The starting design is a nanobody modelled against an unannotated bacterial protein, or possibly one domain of it. Both chains are numbered sequentially, without an antibody numbering scheme. Nothing here is measured: every structure and every effect on binding is a computed prediction.

Target sequence: MVFLNPQFSDAVKYVRKSAMQLSSKMRFSSAQLLAMFGTDLYLRNANHANAMAQRLYSGIKDIPGVSINGGPQANALFPILAPEVIERLQSQFKFYVWNHLTGQVRWMCSWDTTEQDVDMFVAAVTAECAR

Starting nanobody: QVQLQESGGGSVQAGGSLRLSCVASGSSISDYTVDWYRQAPGKQRELVAGISSSGRTLYGDFVKGRFTISRDNAKNTVYLQMDSLKPEDTAVYYCAAIRRYVFGVEGEYWGHGTQVTVSS

Predicted complex (target, then binder):
Amino acid sequence: MVFLNPQFSDAVKYVRKSAMQLSSKMRFSSAQLLAMFGTDLYLRNANHANAMAQRLYSGIKDIPGVSINGGPQANALFPILAPEVIERLQSQFKFYVWNHLTGQVRWMCSWDTTEQDVDMFVAAVTAECAR
Amino acid sequence: QVQLQESGGGSVQAGGSLRLSCVASGSSISDYTVDWYRQAPGKQRELVAGISSSGRTLYGDFVKGRFTISRDNAKNTVYLQMDSLKPEDTAVYYCAAIRRYVFGVEGEYWGHGTQVTVSS
Repeated sequence: MVFLNPQFSDAVKYVRKSAMQLSSKMRFSSAQLLAMFGTDLYLRNANHANAMAQRLYSGIKDIPGVSINGGPQANALFPILAPEVIERLQSQFKFYVWNHLTGQVRWMCSWDTTEQDVDMFVAAVTAECAR
Repeated sequence: QVQLQESGGGSVQAGGSLRLSCVASGSSISDYTVDWYRQAPGKQRELVAGISSSGRTLYGDFVKGRFTISRDNAKNTVYLQMDSLKPEDTAVYYCAAIRRYVFGVEGEYWGHGTQVTVSS
């Protein structure tokens, strides 16, 4: 990286702190720089998925009818809902029923989940639990 | 209800560049994640790049900064700029539009593919 190609200049800001830490007397091959960018992007995408799960948790944790013990595990929540609430939500959204005997579901966020997606889902959970 | 058409493939010498386009019709893909995949003969299909509806991107490990995905929602189009091409990049490239409602795939639409051939 010390000899960073100009065509990578717009990507350099993502690893600027790491590059400055390593760039003083060191050289990076193009492959090392590409690996660093890929790793950083992966971490930011994983952190985003986890942040969306945290947003989801904050929006649903106090809704009467949602039973959840603690915050997300990484990018996922495993709340328990009444069967009729699950049925109504699954008519609108696709998600996995983790344990059919207890009504435990898995709500898992991804790298491409948006805040709008989360907020829309929270509103739906609120509405269906209030019925 | 979404139809996808890839273009921009062709033959190029190693070290060259190509820009692939994925044009959607039928419905807007502005709310979709759009991925590029590739499949070489005898190999499994592999993810090349993806771009979310909010503009987040990801790339397969083999890309190593050589490719850039972008989207132009006004044109209902997603692009894959491919630079520093290698013979190993020879494959059929497919775009896929994926709609997710938070947790799962609601819809998945695939294009027909465009051939990319990179000569030594």

The binder sits on the target in two areas. In the first, its T33 (CDR1) and S52, R56 and L58 (CDR2) gather around the target's loop residue W111, while its R56, T57 and Y59 reach a target helix at H48, N45 and L41. Nearby, the target's D112 takes a hydrogen bond from the binder's T33 and a salt bridge from its R100. In the second area, CDR3 residues Y101, V102 and F103 lie against a largely hydrophobic target surface that includes L56, F93, F95, W107, M108 and F121.

Each trial makes replacements in the parent sequence, the best design so far, and is compared with it.

Do R56H, L58I and Y59N in CDR2, with V102P in CDR3, hurt or help binding? Prediction: they hurt. The variant has no reliable pose, so we can only reason from the parent. Histidine may be too short to keep arginine's hydrogen bond to the target's H48, asparagine offers the target's L41 less surface than tyrosine, and proline constrains CDR3. Any of these could be responsible.

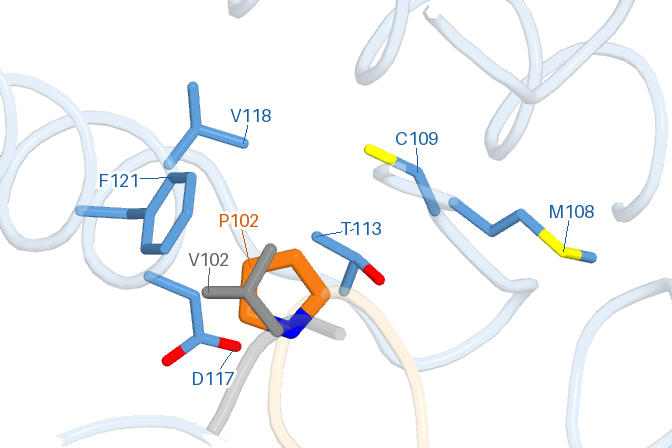
V102P near the target's D117, V118 and F121, with the old side chain gray, the new one orange and target residues blue. Dashes in these pictures mark polar contacts in a single prediction; the discussion ignores those that don't recur across predictions.

True or false: relative to the parent sequence, T33S, S52E and F103L would favor binding. Prediction: false; they strongly disfavor it. No dependable pose emerges. The binder's T33 and S52 both touch the target's W111 and D112, so glutamate at 52 would plausibly be repelled by that aspartate. Leucine at 103 also gives up a well-packed aromatic ring.

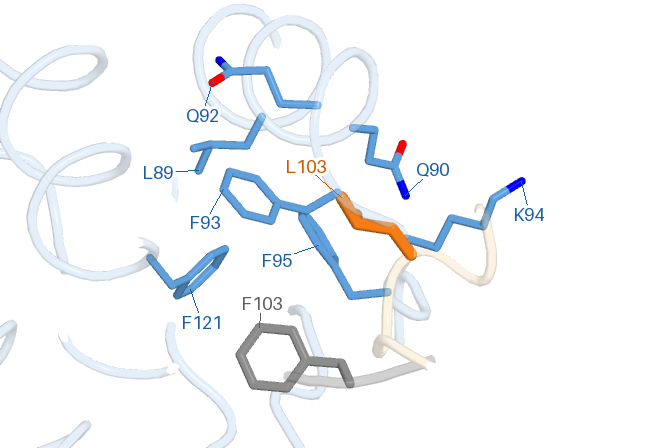
F103L laid onto the parent's pose, near the target's F93, F95 and F121.

Would we regret ordering S52M, T57I, R100Y and E106W? Prediction: probably; binding gets much worse. The model cannot place this variant with confidence. Tyrosine cannot keep the salt bridge from the binder's R100 to the target's D112, and methionine may crowd the spot that serine fills beside the target's W111.

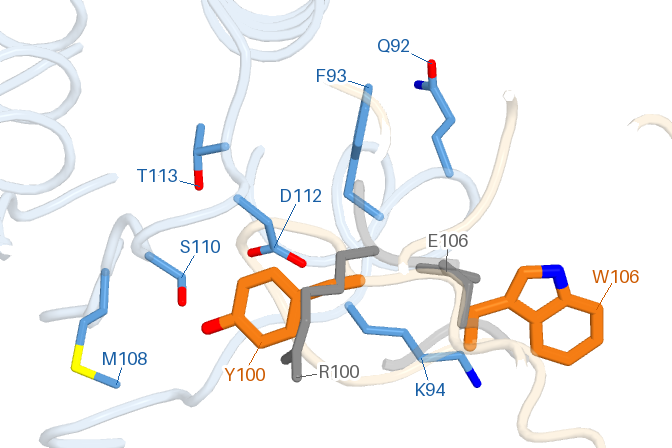
R100Y and E106W laid onto the parent's pose, near the target's F93, K94 and D112.

Does binding get worse or better with S52G, R56W, F103D and V105I? Prediction: much worse, most likely. Again the pose is unresolved. Glycine removes the side chain touching the target's W111 and D112, tryptophan displaces the arginine bonded to its H48, and aspartate puts a charge where phenylalanine meets hydrophobic residues. These effects cannot be separated.

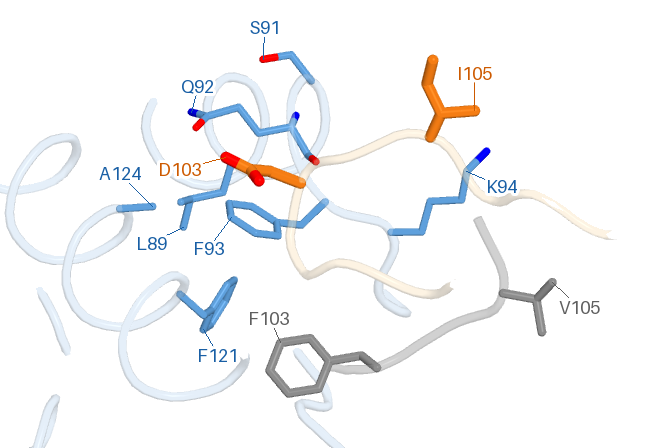
F103D and V105I laid onto the parent's pose, near the target's F93, K94 and F121.

Does F103I alone hurt or help? Prediction: it hurts. The binder's phenylalanine rests against the target's L56, F95, W107, M108 and F121, whereas the isoleucine variant finds no convincing pose. Both side chains are hydrophobic, so we can infer that hydrophobicity alone is insufficient here, and that shape may matter.

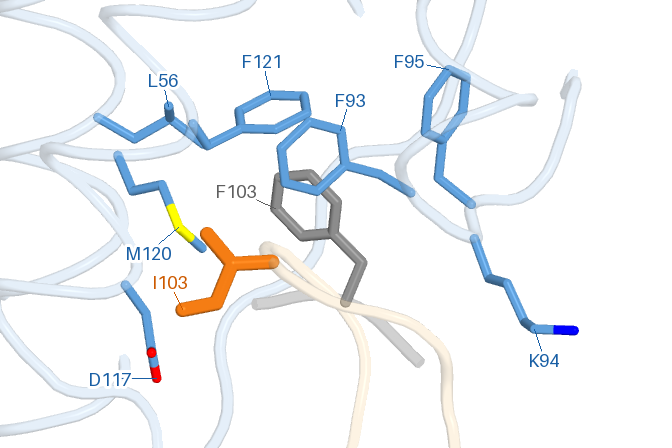
F103I laid onto the parent's pose, near the target's L56, F95 and F121.

True or false: L58R in CDR2 would favor binding. Prediction: true. Leucine and arginine both lie against the target's W111, so the contacts do not explain the gain. One possibility is a cation–π interaction, in which arginine's positive group sits over the tryptophan ring. R58 enters the parent sequence.

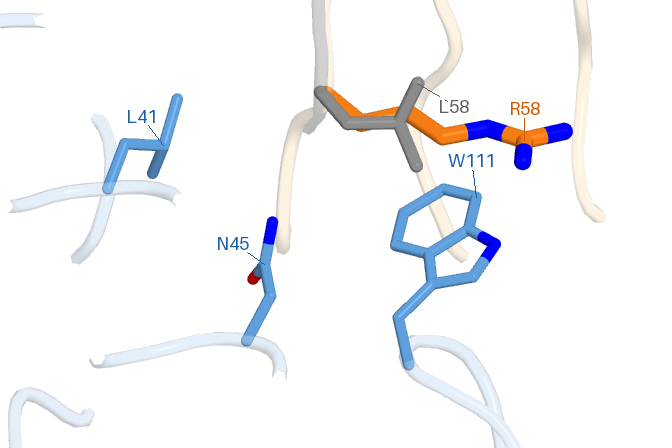
L58R with the target's L41, N45 and W111.

Would we regret ordering Y101I and V102I in CDR3? Prediction: no, binding improves. Position 101 keeps the target's F93 but lets go of its M120. The longer side chain at 102 retains the target's F93, D117 and F121 and also reaches V118, while the binder's E106 settles against the target's K94. A closer hydrophobic fit is a reasonable guess, though neither replacement is tested alone. Both are carried forward.

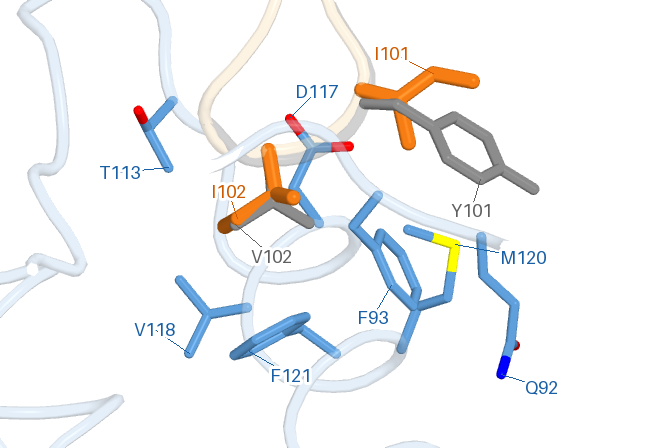
Y101I and V102I with the target's F93, D117, V118, M120 and F121.

Is binding worse or better with S53P, R58S and Y59D in CDR2? Prediction: much worse, most likely. No trustworthy pose is found. Serine gives up arginine's long reach along the target's W111, aspartate is a poor partner for its L41, and proline may distort the binder's loop.

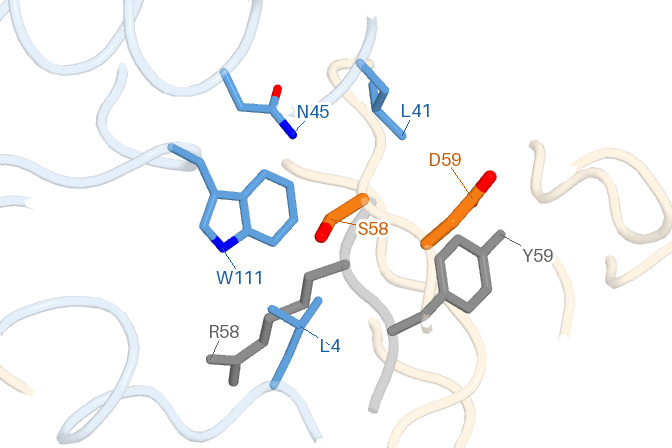
R58S and Y59D with the target's L41, N45 and W111.

Does S54D in CDR2 hurt or help? Prediction: neither. The serine has no lasting contact with the target, and the aspartate only grazes the target's T114, although the pose shifts. This position seems peripheral, and the parent sequence stands.

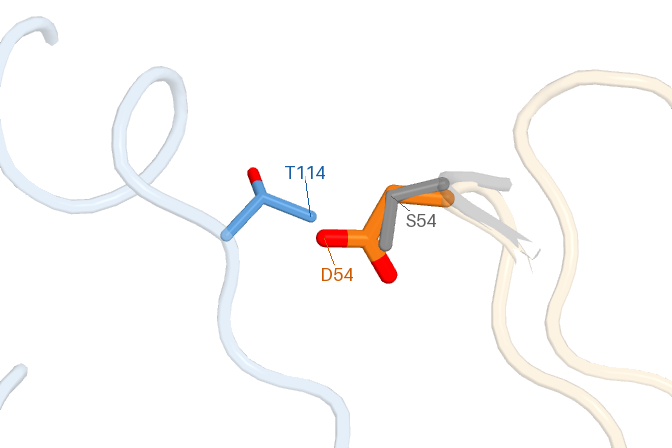
S54D beside the target's T114.

True or false: I51V, R56L, F103D and G104S would favor binding. Prediction: true. The binder's D103 stays against the target's F95, W107 and M108, loses its L56 and F121, and hydrogen-bonds to the backbone of M108. The binder's S104 packs against the target's F93 and K94 and bonds to the K94 backbone. As the pose shifts, the binder's R99 gains a salt bridge to the target's D117.

In CDR2, valine at 51 still only brushes the target's W111, and leucine at 56 keeps the packing but loses the hydrogen bond to its H48. The new polar contacts of CDR3 may outweigh the losses. Notice that F103D also appears in an earlier, unfavorable combination, so its partners seem to matter. All four replacements are carried forward.

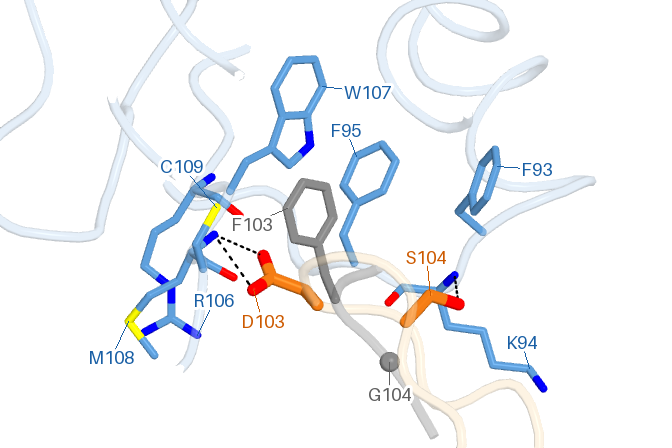
F103D and G104S with the target's F93, K94, F95, W107 and M108.

Would we regret ordering S52A and D103Y? Prediction: probably; binding gets far worse. Alanine keeps serine's contacts with the target's W111 and D112. Tyrosine bonds backbone to backbone with the target's M108, but leaves its F95 and W107 for S110, and the binder's S104 loses its main-chain bond to the target's K94. The ring may not suit the rearranged loop, though the loss of serine's hydroxyl could also contribute.

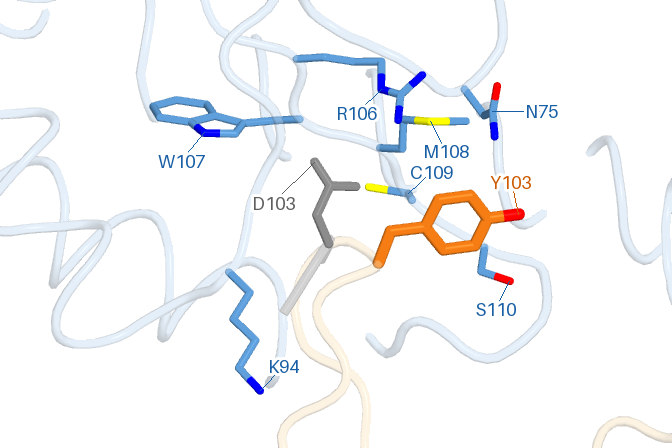
D103Y with the target's K94, W107, M108 and S110.

Does binding get worse or better with S54D and I102T? Prediction: far worse, most likely. In the parent, the binder's I102 now nestles among the target's L56, W107, V118 and F121. Threonine keeps only F121 of these and bonds to the target's K94 backbone, while the pose shifts and the binder's D103 and S104 lose contacts. Aspartate at 54 rests on the target's T114. Since S54D alone is neutral in an earlier parent, suspicion falls on the smaller, polar residue at 102.

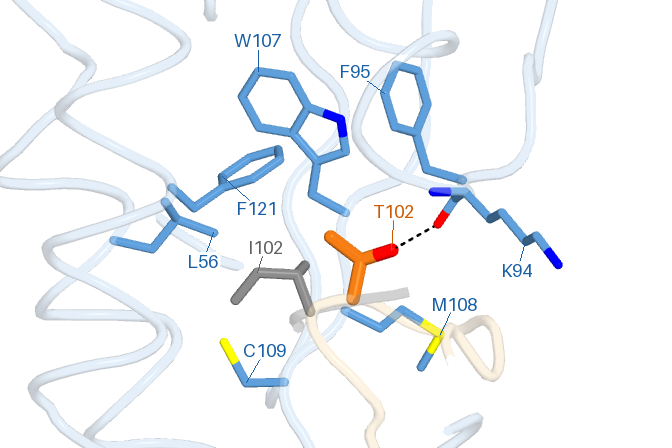
I102T with the target's L56, K94, W107 and F121.

Do R58W, R99H and D103I hurt or help? Prediction: they hurt badly. With no credible pose, we look at what is removed: the arginine against the target's W111, the arginine paired with its D117, and the carboxylate able to bond to its M108 backbone. The blame cannot be divided among them.

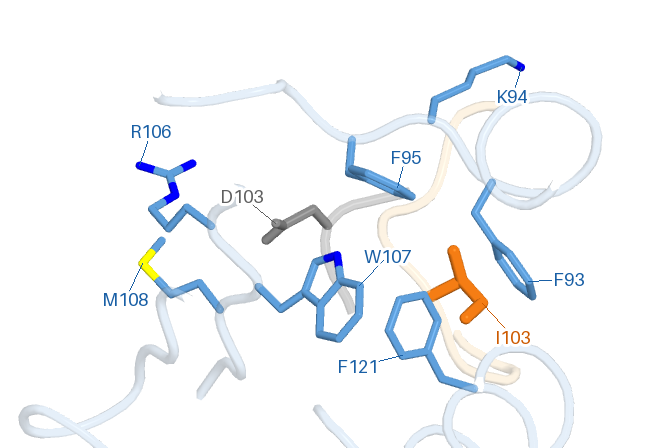
D103I laid onto the parent's pose, near the target's F95, R106, W107 and M108.

True or false: S52G, R58S and V105A would favor binding. Prediction: false; they strongly disfavor it. Glycine at 52 scarcely reaches the target's W111 and D112, although serine at 58 still meets W111 and position 105 remains marginal. The pose shifts, and despite new hydrogen bonds in CDR3, the binder's I101 leaves the target's F121 and its I102 leaves the target's L56 and V118. Thinning CDR2 may therefore unsettle packing elsewhere.

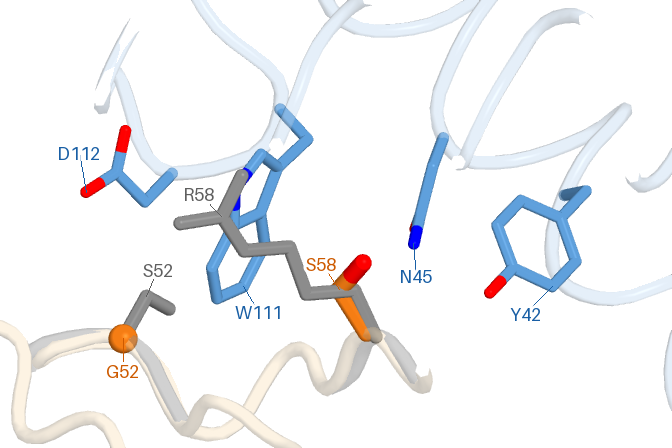
S52G and R58S, with the old binder laid onto the new pose, near the target's N45, W111 and D112.

Would we regret ordering V105I in CDR3? Prediction: not really; binding is about unchanged. Valine only skims the target's K94, and isoleucine makes no persistent contact, so the extra carbon seems to have nothing to pack against. The parent keeps valine.

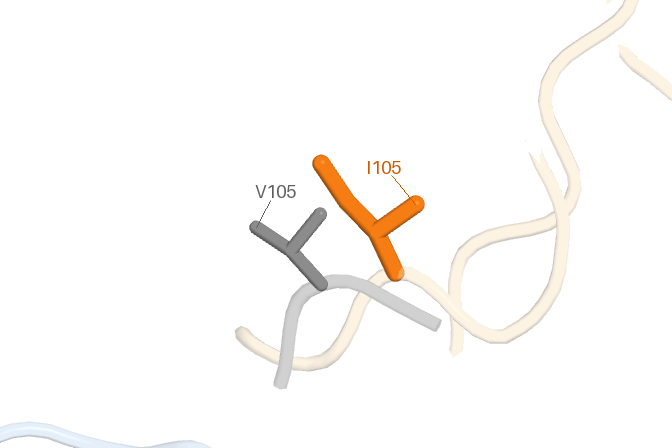
V105I, with no target residue close enough to be drawn.

Is binding worse or better with T57D, I101D, D103T and E106G? Prediction: much worse, most likely. The binder's D57 and D101 form salt bridges with the target's R44 and R106, respectively. But position 101 abandons the target's F93 and F121, T103 moves from its F95, W107 and M108 toward K94 and D117, and G106 makes no steady contact. In the shifted pose, the binder's R99 also loses the target's D117. The new charge pairs apparently cannot pay for the disrupted CDR3 fit.

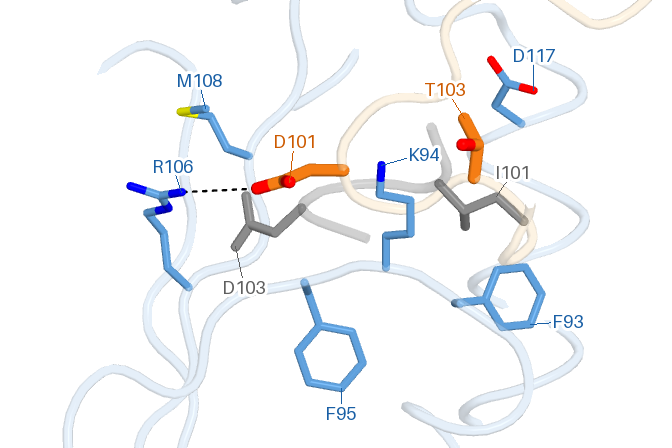
I101D and D103T, with the old binder laid onto the new pose, near the target's F93, F95, R106 and M108.

Do L56R, S104G and G107S hurt or help? Prediction: they help. The first two restore starting residues. The binder's R56 regains its hydrogen bond to the target's H48, and G104 keeps the main-chain bond to the target's K94, which evidently needs no serine. The binder's S107 has no steady contact.

Meanwhile, the binder's I101 trades the target's F121 for D117 and M120, and its D103 leaves the target's W107 but bonds to the Y96 backbone. The recovered H48 bond is a plausible contributor, though it is not isolated. All three replacements enter the parent sequence.

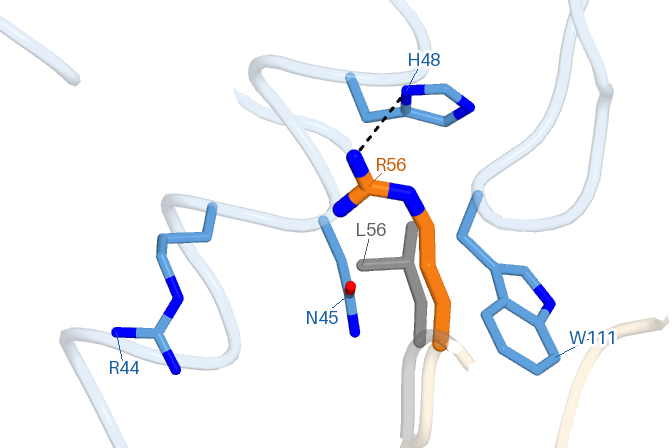
L56R with the target's R44, N45, H48 and W111.

True or false: S52Y, R56Y and I102W would favor binding. Prediction: false; they strongly disfavor it. The model settles on no reliable pose. Two tyrosines may overcrowd the target's W111, and tryptophan may be too large for the space isoleucine fills between the target's L56, W107, V118 and F121.

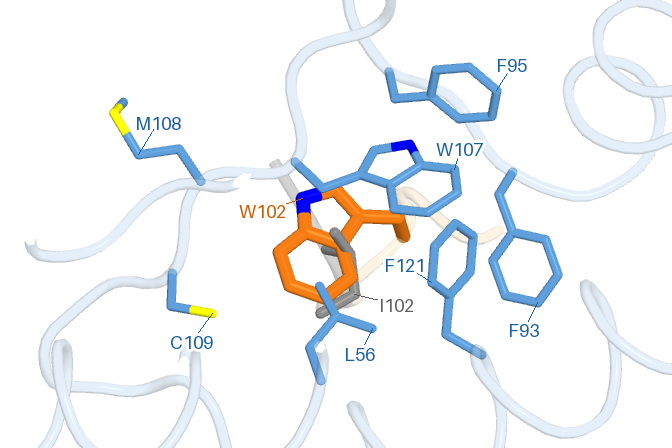
I102W with the target's L56, F95, W107 and F121.

The best design overall is thus the one produced by L56R, S104G and G107S. It differs from the start by I51V, L58R, Y101I, V102I, F103D and G107S, has a confidently modelled interface, and is predicted to bind far better.

Final nanobody: QVQLQESGGGSVQAGGSLRLSCVASGSSISDYTVDWYRQAPGKQRELVAGVSSSGRTRYGDFVKGRFTISRDNAKNTVYLQMDSLKPEDTAVYYCAAIRRIIDGVESEYWGHGTQVTVSS

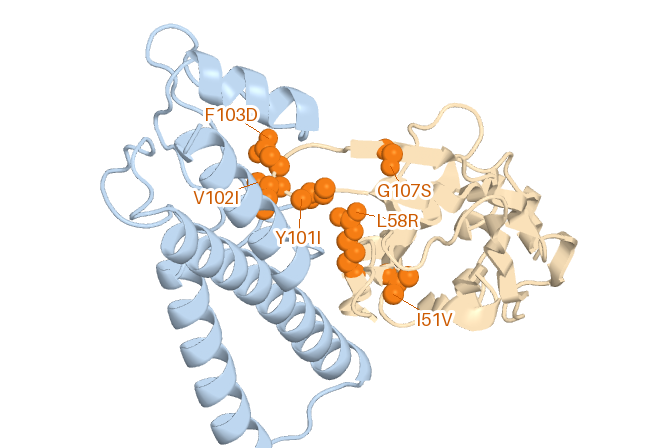
The final complex, with the target pale blue, the binder pale orange and side chains that differ from the start as orange spheres.

So what does this target want from a binder? Around its W111, the predictions favor a small serine at binder position 52 and arginines at 56 and 58, with R56 also bonding to the target's H48. They retain the binder's T33 and R100 against the target's D112, R99 against its D117, and T57 and Y59 against its N45 and L41.

In CDR3, they favor medium-sized hydrophobic side chains: isoleucine at 101 on the target's F93 and M120, and at 102 among its L56, W107, V118 and F121. Aspartate at 103 is favored in this setting, where it forms a salt bridge with the target's R106 and bonds to its Y96 and M108 backbone. The binder's G104 and E106 add bonds to the target's K94 backbone.

The predictions discourage isoleucine at 103 and, on the weaker evidence of combined replacements, any departure from serine at 52, serine or tryptophan at 58, polar residues at 101 or 102, and proline or tryptophan at 102. The replacements tried alone at the peripheral positions 54 and 105 offer no predicted gain.